# Fitting an antibody to a bacterial EIIA protein

The site in question mixes greasy side chains with charged ones across helices, strands and loops. A binder must fit this uneven surface while compensating any polar group it cuts off from water. The target is EIIA 2 of the phosphoenolpyruvate-dependent sugar phosphotransferase system from Fusobacteriaceae, and the binder is an antibody Fv. All structures and binding outcomes here are computed predictions, not measurements.

Target sequence: MINIIDNKSVSKNEILKIMVSNMVENSDLISDKDIFYKEVLERENVGTTGIGMGVAIPHARTEVVKDIVVSVALLKRPVNFDSLDGEKVKIVILVGAPKGESKKYLELLSSLAKIFRDKKIRESILESTTTECLIEAIAEIG

Starting antibody: VH: QITLKESGPTLVKPTQTLTLTCTVSGFSLTYDFVHWIRQPPGKALEWLGVIGINGETKYNAAFMSRLTITKDNSKNQVVLTMNNMDPVDTATYYCARREFLHLPLDYWGQGTLVTVSS VL: DIQMTQSPSSLSASVGDRVTITCKASQDILGYLAWYQQKPGKAPKLLIYDADIRFTGVPDRFSGSGYGTDFTFTISSLQPEDIATYFCQQLYSLPWTFGQGTKLEIK

A model of the two together, with the target as the first chain:
């Protein structure tokens, strides 16, 4: 799931709520969106997932997710994720995973962090003005 | 190879200031976190604090009035300073790494025993 | 602060035995719990995190389970090199807190 969000709000919680709702609309992998949303917020409250340079990777491993599900969003307005570099976020990668899936989940999170540290990848995504451009930019990631 | 090594004095007198240096290798202080933890003899580990990638710190409230953590990214060093040492502060002091998105302390230094006595 | 209570405080077992250690949190910590092994005079080594995820290179005989307040660490078939103190840590809220440890000896 890949989209551009024309966010009116600059609230982290509202962005995450939108992304969770989109995941549930496009997949049967989440059995309870309110529980998944709560678990994502709980993980974020333990420590920011803003990896810096405008990127955040909110995530949760929970019983209400049946298989690994990933959504990438480009925000039109930057949002504060309390990233440790102090920058606001425009690229959000939301990851959900089942409780029984541990190795694949951790490898995915580590890979995403490494991939999005690459400036060329971030710039290609940030320059996208349509969902089709964004899909193409993400497809180039391999 | 990810490594961390604590260095500094092993004997400190009451009321003196302790300064310990953690020298790191195999990872960057600009991307990962370093925590300080201590273990009093025969007791549980105690978390002291953390320094983040931009130098932002968080401290255990029990120690925050006398605790300072700083770093020098170019020297691969993280420094713990603890004022007004007391015999109850006798412990093995560790530095440990936390990878940015993962929460656990995955690599620890060997530790250094600091004794506080007259 | 979240208190972590381990049981038992010490135990003795034979090679090949199944060993079980428990850890109880004073409040709900979801799955934010890690297990460490510490050999005498050595730094702790991470074994398990997120309650049930083995760290890289950790043998399959080590496992963890639990959610909320009650957590279990298991060694399925004890080996001589497993002599150590084992302890849990909650990673749900600062300050991070540790269990007092379980000293494991080979009979």
């Amino acid at each position: 799931m890949i989209n551009i969000i024309d966010n009116k709000s600059v609230s982290k919680n509202e962005i995450l709520k939108i992304m969770v709702s989109n995941m549930v609309e496009n997949s049967d992998l989440i059995s309870d969106k309110d529980i998944f949303y709560k678990e994502v917020l709980e993980r974020e409250n333990v420590g920011t997932t803003g990896i810096g340079m405008g990127v955040a990777i909110p995530h949760a491993r929970t019983e209400v997710v049946k298989d690994i599900v990933v959504s990438v969003a480009l925000l039109k307005r930057p949002v504060n994720f309390d990233s440790l570099d102090g920058e606001k976020v425009k690229i959000v990668i939301l990851v959900g995973a089942p409780k029984g899936e541990s190795k694949k989940y951790l490898e995915l999170l580590s890979s995403l962090a490494k991939i999005f540290r690459d400036k060329k990848i971030r710039e290609s995504i940030l320059e996208s003005t349509t969902t089709e451009c964004l899909i193409e930019a993400i497809a180039e990631i391999g | 190879q990810i490594t961390l090594k604590e260095s500094g004095p092993t004997l400190v007198k009451p009321t003196q200031t302790l300064t310990l240096t953690c020298t790191v290798s195999g990872f960057s202080l600009t991307y990962d976190f370093v925590h300080w933890i201590r273990q009093p003899p025969g007791k549980a580990l105690e978390w002291l604090g953390v320094i983040g990638i931009n130098g932002e710190t968080k401290y255990n409230a029990a120690f925050m009035s006398r605790l300072t953590i700083t770093k020098d990214n170019s020297k691969n060093q993280v420094v713990l300073t603890m004022n007004n040492m007391d015999p109850v502060d006798t412990a093995t002091y560790y530095c440990a790494r936390r990878e940015f998105l993962h929460l656990p302390l995955d690599y620890w230094g060997q530790g250094t025993l600091v004794t506080v006595s007259s | 602060d979240i208190q972590m209570t381990q049981s038992p405080s010490s135990l003795s077992a034979s090679v090949g035995d199944r060993v079980t250690i428990t850890c109880k949190a004073s409040q709900d910590i979801l799955g934010y719990l890690a297990w460490y092994q510490q050999k005498p005079g050595k730094a702790p080594k991470l074994l398990i995190y997120d309650a049930d995820i083995r760290f890289t290179g950790v043998p399959d005989r080590f496992s963890g389970s639990g959610y909320g307040t009650d957590f279990t660490f298991t060694i399925s078939s004890l080996q001589p090199e497993d002599i150590a103190t084992y302890f849990c840590q909650q990673l749900y809220s600062l300050p991070w807190t540790f269990g007092q440890g379980t000293k494991l000896e080979i009979k």

Residues are numbered sequentially along each chain, not by an antibody convention. Each design is compared with its parent, the best design up to that point.

## Design 1

Problem: Heavy-chain isoleucine 53 changes to arginine and heavy-chain histidine 102 to asparagine. The isoleucine rests on target Leu84, while the histidine touches target Leu106 and hydrogen-bonds to Ser110. True or false: this design is predicted to bind less tightly than its parent.

Solution: True, and the parent stays. The design cannot be placed reliably on the target. Lost nonpolar contact is a possible cause, but neither change is tested alone.

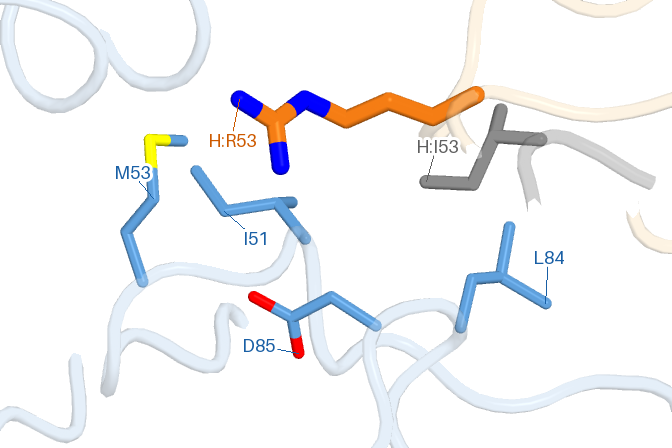
Heavy-chain isoleucine 53 to arginine near target Met53, Leu84 and Asp85, with the old side chain gray, the new one orange and target residues blue. Only one of the repeated predictions is pictured each time, with dashes for its possible hydrogen bonds; only those that persist from model to model count as bonds in the text.

## Design 2

Problem: Heavy-chain Phe100 lies against target Thr49, Gly50, Ile51 and Leu84. If the binder carried phenylalanine 100 to histidine, would binding get stronger?

Solution: No, predicted binding stays about the same, and the parent is kept. Histidine touches target Thr48, Gly50, Ile51 and Leu84 and hydrogen-bonds to the Gly50 backbone. That bond may just offset the cost of burying a more polar ring.

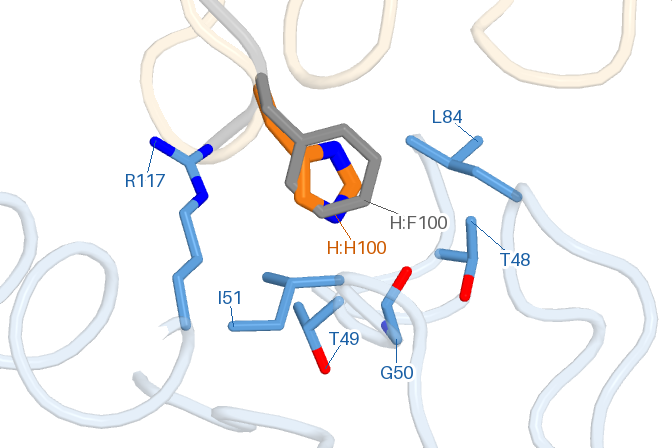
Heavy-chain phenylalanine 100 to histidine beside target Thr48, Thr49, Gly50, Ile51 and Leu84.

## Design 3

Problem: Heavy-chain isoleucine 53 changes to valine and heavy-chain asparagine 54 to phenylalanine. Both old residues touch target Leu84, and the asparagine also hydrogen-bonds to its backbone and contacts Asp85. Is this a stronger binder?

Solution: Yes, it is predicted to be stronger and becomes the parent. Phe54 covers target Gly52, Leu84 and Asp85, while Val53 only grazes target Arg117. A broad ring on these loops plausibly outweighs the lost hydrogen bond, though the gain belongs to the pair.

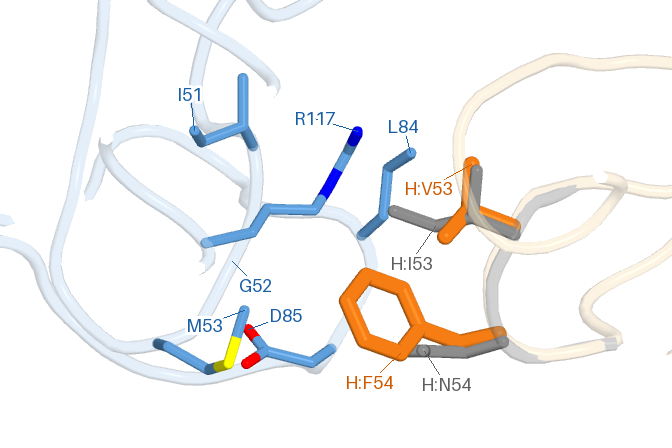
Heavy-chain asparagine 54 to phenylalanine and isoleucine 53 to valine near target Gly52, Leu84, Asp85 and Arg117, with the old binder overlaid on the new pose.

## Design 4

Problem: Imagine changing heavy-chain glutamate 56 to tyrosine and heavy-chain phenylalanine 100 to serine. In the parent both touch target Leu84, and the phenylalanine also meets Gly50 and Ile51. How would affinity compare?

Solution: Predicted affinity is far lower, so both changes are dropped. No dependable binding arrangement emerges. Serine may be too small and polar to cover target Ile51, but the tyrosine could also be responsible.

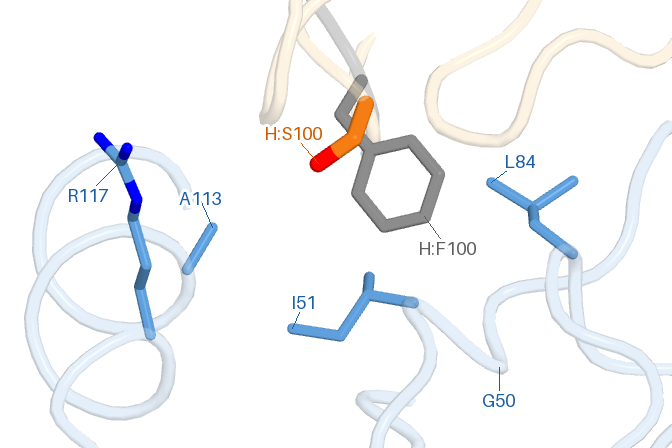
Heavy-chain phenylalanine 100 to serine near target Gly50, Ile51 and Leu84.

## Design 5

Problem: Heavy-chain glutamate 56 changes to tyrosine and light-chain tyrosine 92 to serine. The old residues contact target Leu84 and Val46, respectively. Is this likely to harm binding?

Solution: Yes, the predicted harm is large, and the parent stays. The new contacts are too uncertain to read. Tyrosine 56 also appears in Design 4, which makes it suspect, but each design removes an aromatic contact as well.

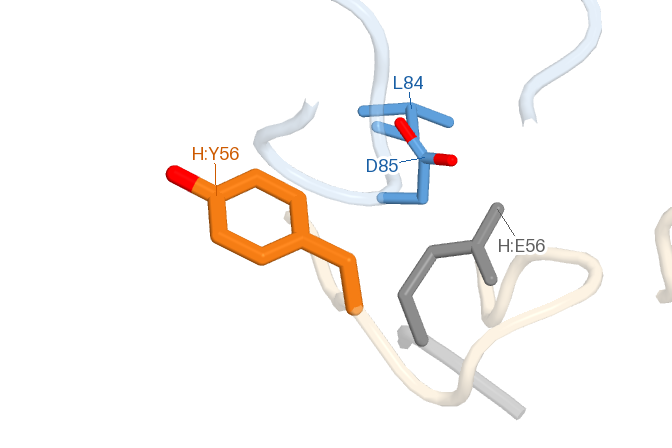
Heavy-chain glutamate 56 to tyrosine beside target Leu84 and Asp85.

## Design 6

Problem: Heavy-chain phenylalanine 100 to leucine replaces the ring touching target Gly50, Ile51 and Leu84. True or false: this design binds less tightly than its parent.

Solution: False; it is predicted to bind more tightly and becomes the parent. Leu100 contacts only target Ile51, so the contacts alone do not explain the gain. A branched nonpolar side chain may fit here more comfortably than either ring.

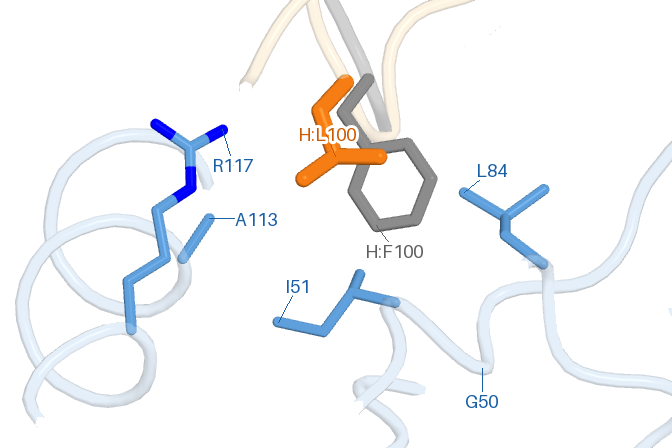
Heavy-chain phenylalanine 100 to leucine near target Gly50, Ile51 and Leu84.

## Design 7

Problem: Light-chain Asp50, initially salt-bridged to target Arg61, only brushes it in the current parent. If the binder carried aspartate 50 to tyrosine, would binding get stronger?

Solution: Yes, modelled binding strengthens, and the change is carried forward. Tyr50 settles against target Leu106, which light-chain Ile53 now also reaches, although heavy-chain Leu103 loses target Arg43. Trading an underused charge for coverage of a leucine probably accounts for the gain.

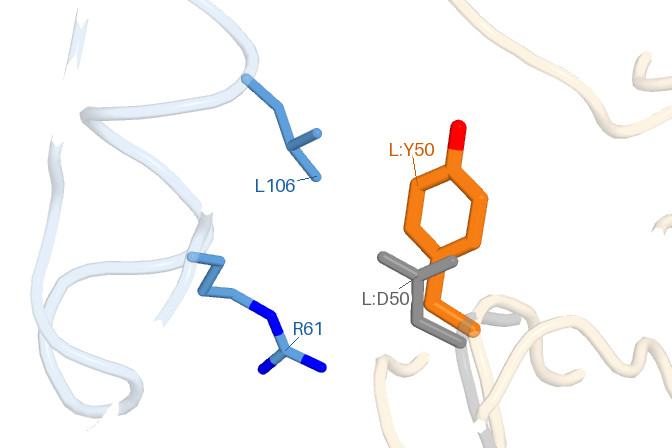
Light-chain aspartate 50 to tyrosine beside target Arg61 and Leu106.

## Design 8

Problem: Light-chain Ile53 sits against target Arg61, Ser102 and Leu106. Does isoleucine 53 to aspartate make a stronger binder?

Solution: No, it is predicted to be far weaker and is set aside. Asp53 forms a salt bridge with target Arg61 but leaves Ser102 and Leu106. Elsewhere, light-chain Asp52 gains a salt bridge to target Lys99, and heavy-chain His102 loses its hydrogen bond to target Ser110. The added charge pairs apparently cannot replace nonpolar packing.

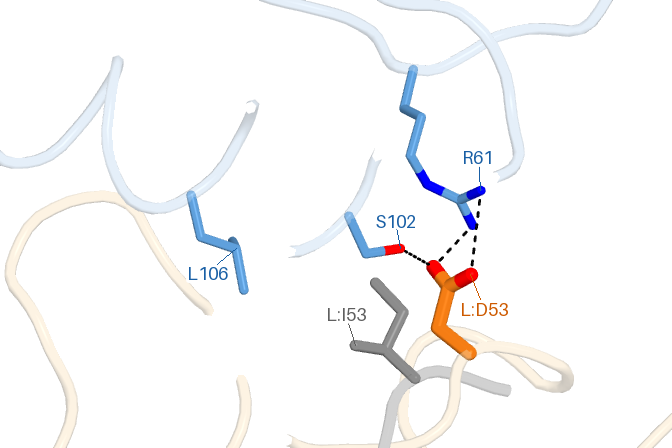
Light-chain isoleucine 53 to aspartate among target Arg61, Ser102 and Leu106.

## Design 9

Problem: Imagine changing heavy-chain phenylalanine 54 to methionine and heavy-chain glutamate 56 to phenylalanine. The parent's ring spans target Gly52, Met53, Leu84 and Asp85, while its glutamate hardly reaches Leu84. How would affinity compare?

Solution: Computed affinity is much lower, and the parent stands. Without a trustworthy pose the cause is open: methionine may cover the loops poorly, or position 56 may not tolerate a ring.

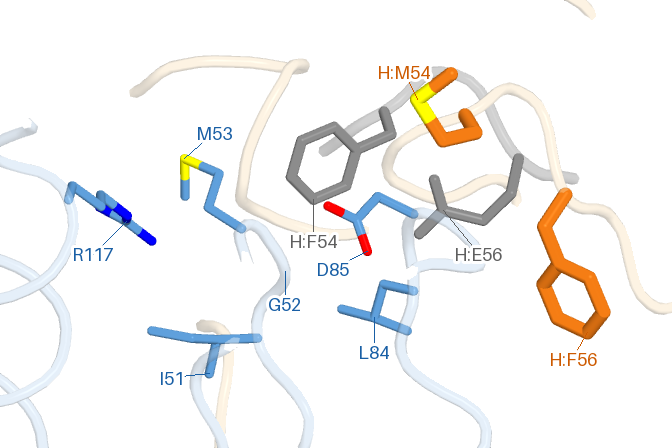
Heavy-chain phenylalanine 54 to methionine and glutamate 56 to phenylalanine near target Gly52, Met53, Leu84 and Asp85.

## Design 10

Problem: Light-chain Tyr32 leans on target Arg43 and Val46. Is tyrosine 32 to alanine likely to harm binding?

Solution: Yes, predicted binding suffers greatly, so tyrosine stays. Alanine makes no lasting contact with the target, probably because a methyl group cannot span the gap to this helix.

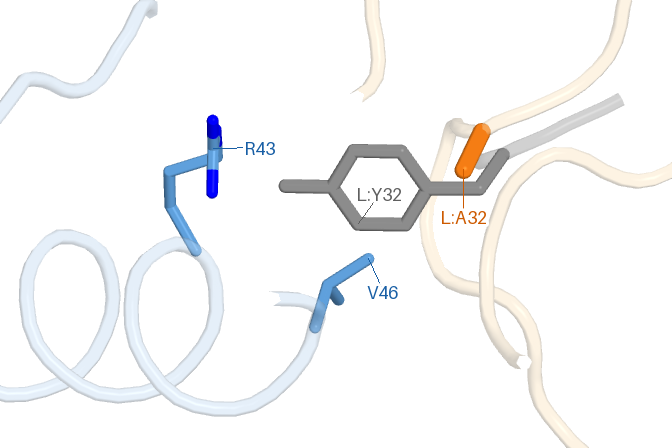
Light-chain tyrosine 32 to alanine beside target Arg43 and Val46.

## Design 11

Problem: Heavy-chain tyrosine 31 changes to glutamine and heavy-chain phenylalanine 54 to leucine. The tyrosine lies along target Arg117, and the phenylalanine covers target Gly52, Met53, Leu84 and Asp85. True or false: this design binds less tightly than its parent.

Solution: True, it is predicted to bind far less tightly and is dropped. Gln31 only skims target Lys114, and Leu54 keeps just Leu84 and Asp85. At target Leu106, heavy-chain His102 gains a hydrogen bond to the backbone while light-chain Ile53 loses contact. Losing either ring's broad face could contribute.

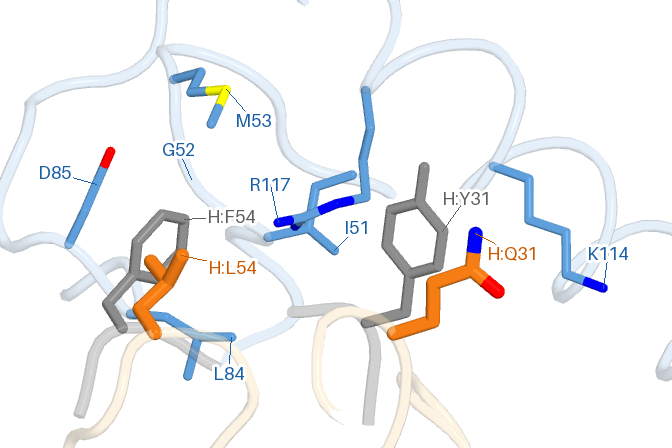
Heavy-chain phenylalanine 54 to leucine and tyrosine 31 to glutamine near target Met53, Leu84, Lys114 and Arg117.

## Design 12

Problem: Heavy-chain His102 touches target Leu106 and Leu109 and hydrogen-bonds to Ser110. Light-chain Asp52 forms a salt bridge with target Arg61. With histidine 102 to tyrosine and aspartate 52 to tryptophan, would binding get stronger?

Solution: No, it is expected to weaken sharply, and the parent remains. No reliable pose results. Both changes put larger rings where specific polar interactions were, so crowding or lost pairing may be at fault.

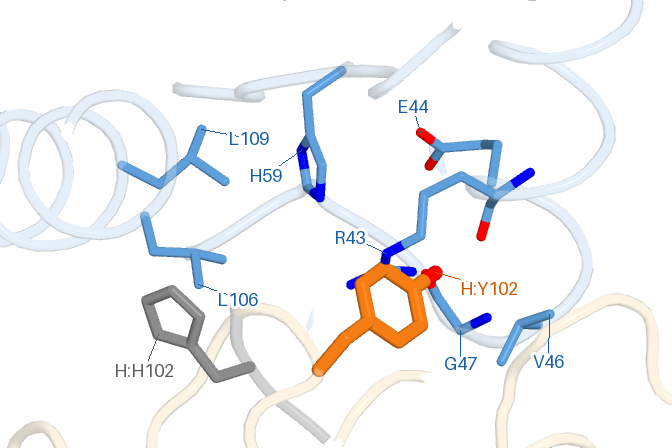
Heavy-chain histidine 102 to tyrosine, overlaid on the parent's pose, near target Arg43, Val46, His59, Leu106 and Leu109.

## Design 13

Problem: Heavy-chain tyrosine 31 changes to glycine and heavy-chain phenylalanine 54 to aspartate. The first ring contacts target Arg117, and the second Gly52, Met53, Leu84 and Asp85. Is this a stronger binder?

Solution: No, it is modelled as much weaker and is not kept. Gly31 has no stable contact, and Asp54 sits against the like-charged target Asp85. Repulsion probably compounds the loss of aromatic surface, though the effects are not separated.

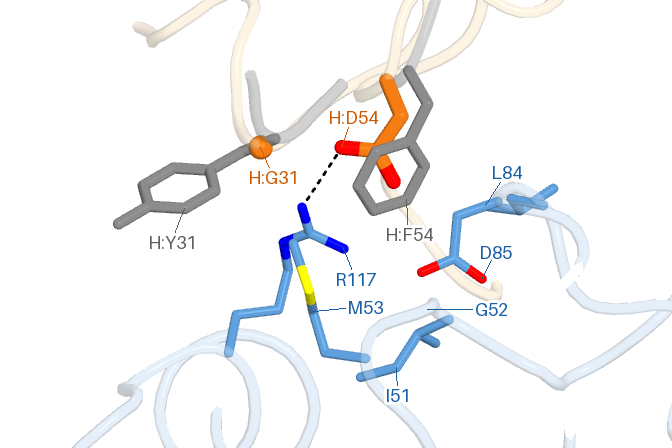
Heavy-chain phenylalanine 54 to aspartate and tyrosine 31 to glycine near target Leu84, Asp85 and Arg117.

## Design 14

Problem: Light-chain Tyr50 rests on target Leu106. Imagine a design differing only by tyrosine 50 to tryptophan. How would its affinity compare?

Solution: Predicted affinity is far lower, so tyrosine is retained. Tryptophan reaches target Arg61 and Tyr105 as well as Leu106, so lost contact is no explanation. The larger ring may fit awkwardly, or tyrosine's hydroxyl may matter.

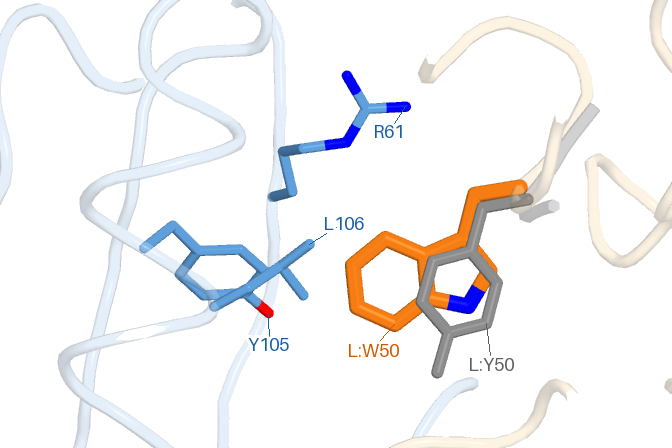
Light-chain tyrosine 50 to tryptophan beside target Arg61, Tyr105 and Leu106.

## Design 15

Problem: Light-chain Leu30 touches target Glu42. Is leucine 30 to serine likely to harm binding?

Solution: No, it is predicted to be roughly neutral, and the parent stays. Ser30 and light-chain Tyr92 hydrogen-bond to target Glu42, light-chain Tyr67 bonds to target Glu39, and heavy-chain Leu103 regains target Arg43. The new hydrogen bonds may largely replace ones to water, yielding little net gain.

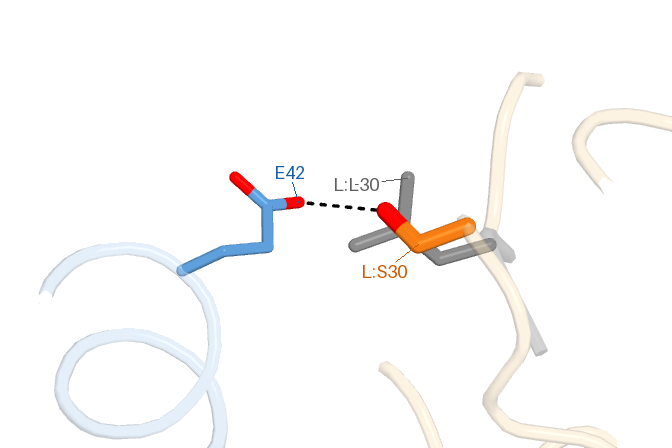
Light-chain leucine 30 to serine beside target Glu42.

## Design 16

Problem: Heavy-chain threonine 30 changes to aspartate and light-chain isoleucine 53 to threonine. The backbone of Thr30 hydrogen-bonds to target Arg117, and Ile53 contacts target Arg61, Ser102 and Leu106. True or false: this design binds less tightly than its parent.

Solution: True, predicted binding is weaker, and the parent is kept. Asp30 preserves the backbone bond, while Thr53 hydrogen-bonds to target Arg61 and Ser102 but loses Leu106. That loss echoes Design 8 and is a likely cause, though the aspartate may contribute.

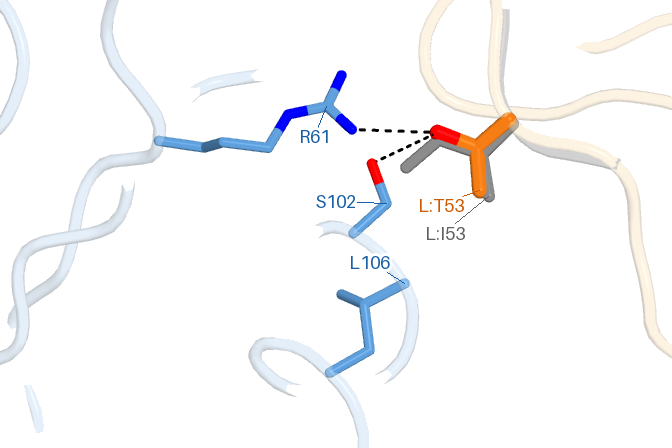
Light-chain isoleucine 53 to threonine among target Arg61, Ser102 and Leu106.

## What this target wants

Design 7 is the best overall and is predicted to bind far more strongly than the start, with a confidently modelled interface. It carries heavy-chain isoleucine 53 to valine, asparagine 54 to phenylalanine and phenylalanine 100 to leucine, plus light-chain aspartate 50 to tyrosine.

Its sequence: VH: QITLKESGPTLVKPTQTLTLTCTVSGFSLTYDFVHWIRQPPGKALEWLGVIGVFGETKYNAAFMSRLTITKDNSKNQVVLTMNNMDPVDTATYYCARRELLHLPLDYWGQGTLVTVSS VL: DIQMTQSPSSLSASVGDRVTITCKASQDILGYLAWYQQKPGKAPKLLIYYADIRFTGVPDRFSGSGYGTDFTFTISSLQPEDIATYFCQQLYSLPWTFGQGTKLEIK

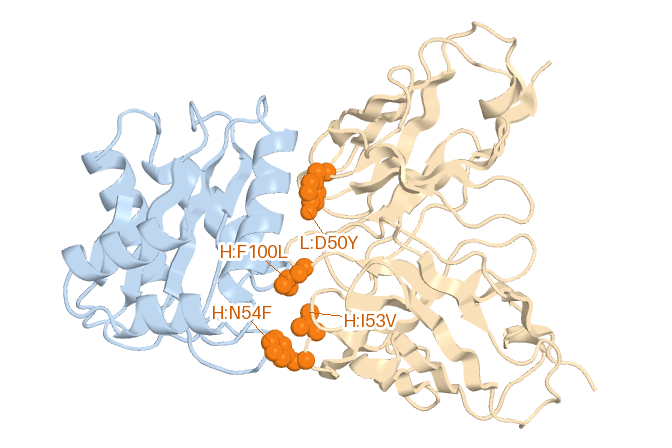
The whole complex, with the target pale blue, the binder pale orange and side chains that differ from the start as orange spheres.

The predictions favor nonpolar coverage of the right size. Single changes support leucine at heavy-chain 100 against target Ile51, tyrosine at light-chain 32 against target Arg43 and Val46, and light-chain Tyr50 and Ile53 around target Leu106. Light-chain 30 accepts either leucine or serine.

Paired changes suggest, less firmly, keeping heavy-chain Phe54 over the target's Met53 and Leu84 loops, heavy-chain Tyr31 on target Arg117 and light-chain Tyr92 on target Val46. The same holds for the polar links from heavy-chain His102 to target Ser110 and from light-chain Asp52 to target Arg61. Heavy-chain Leu101 nestles among target Ile51, Ile57 and Leu109 but is never varied.

The predictions argue against alanine at light-chain 32, tryptophan at light-chain 50, polar residues at light-chain 53 and, tentatively, rings at heavy-chain 56 or an acid beside target Asp85. Extra hydrogen bonds and salt bridges bring no predicted gain here when they replace well-fitted nonpolar contact.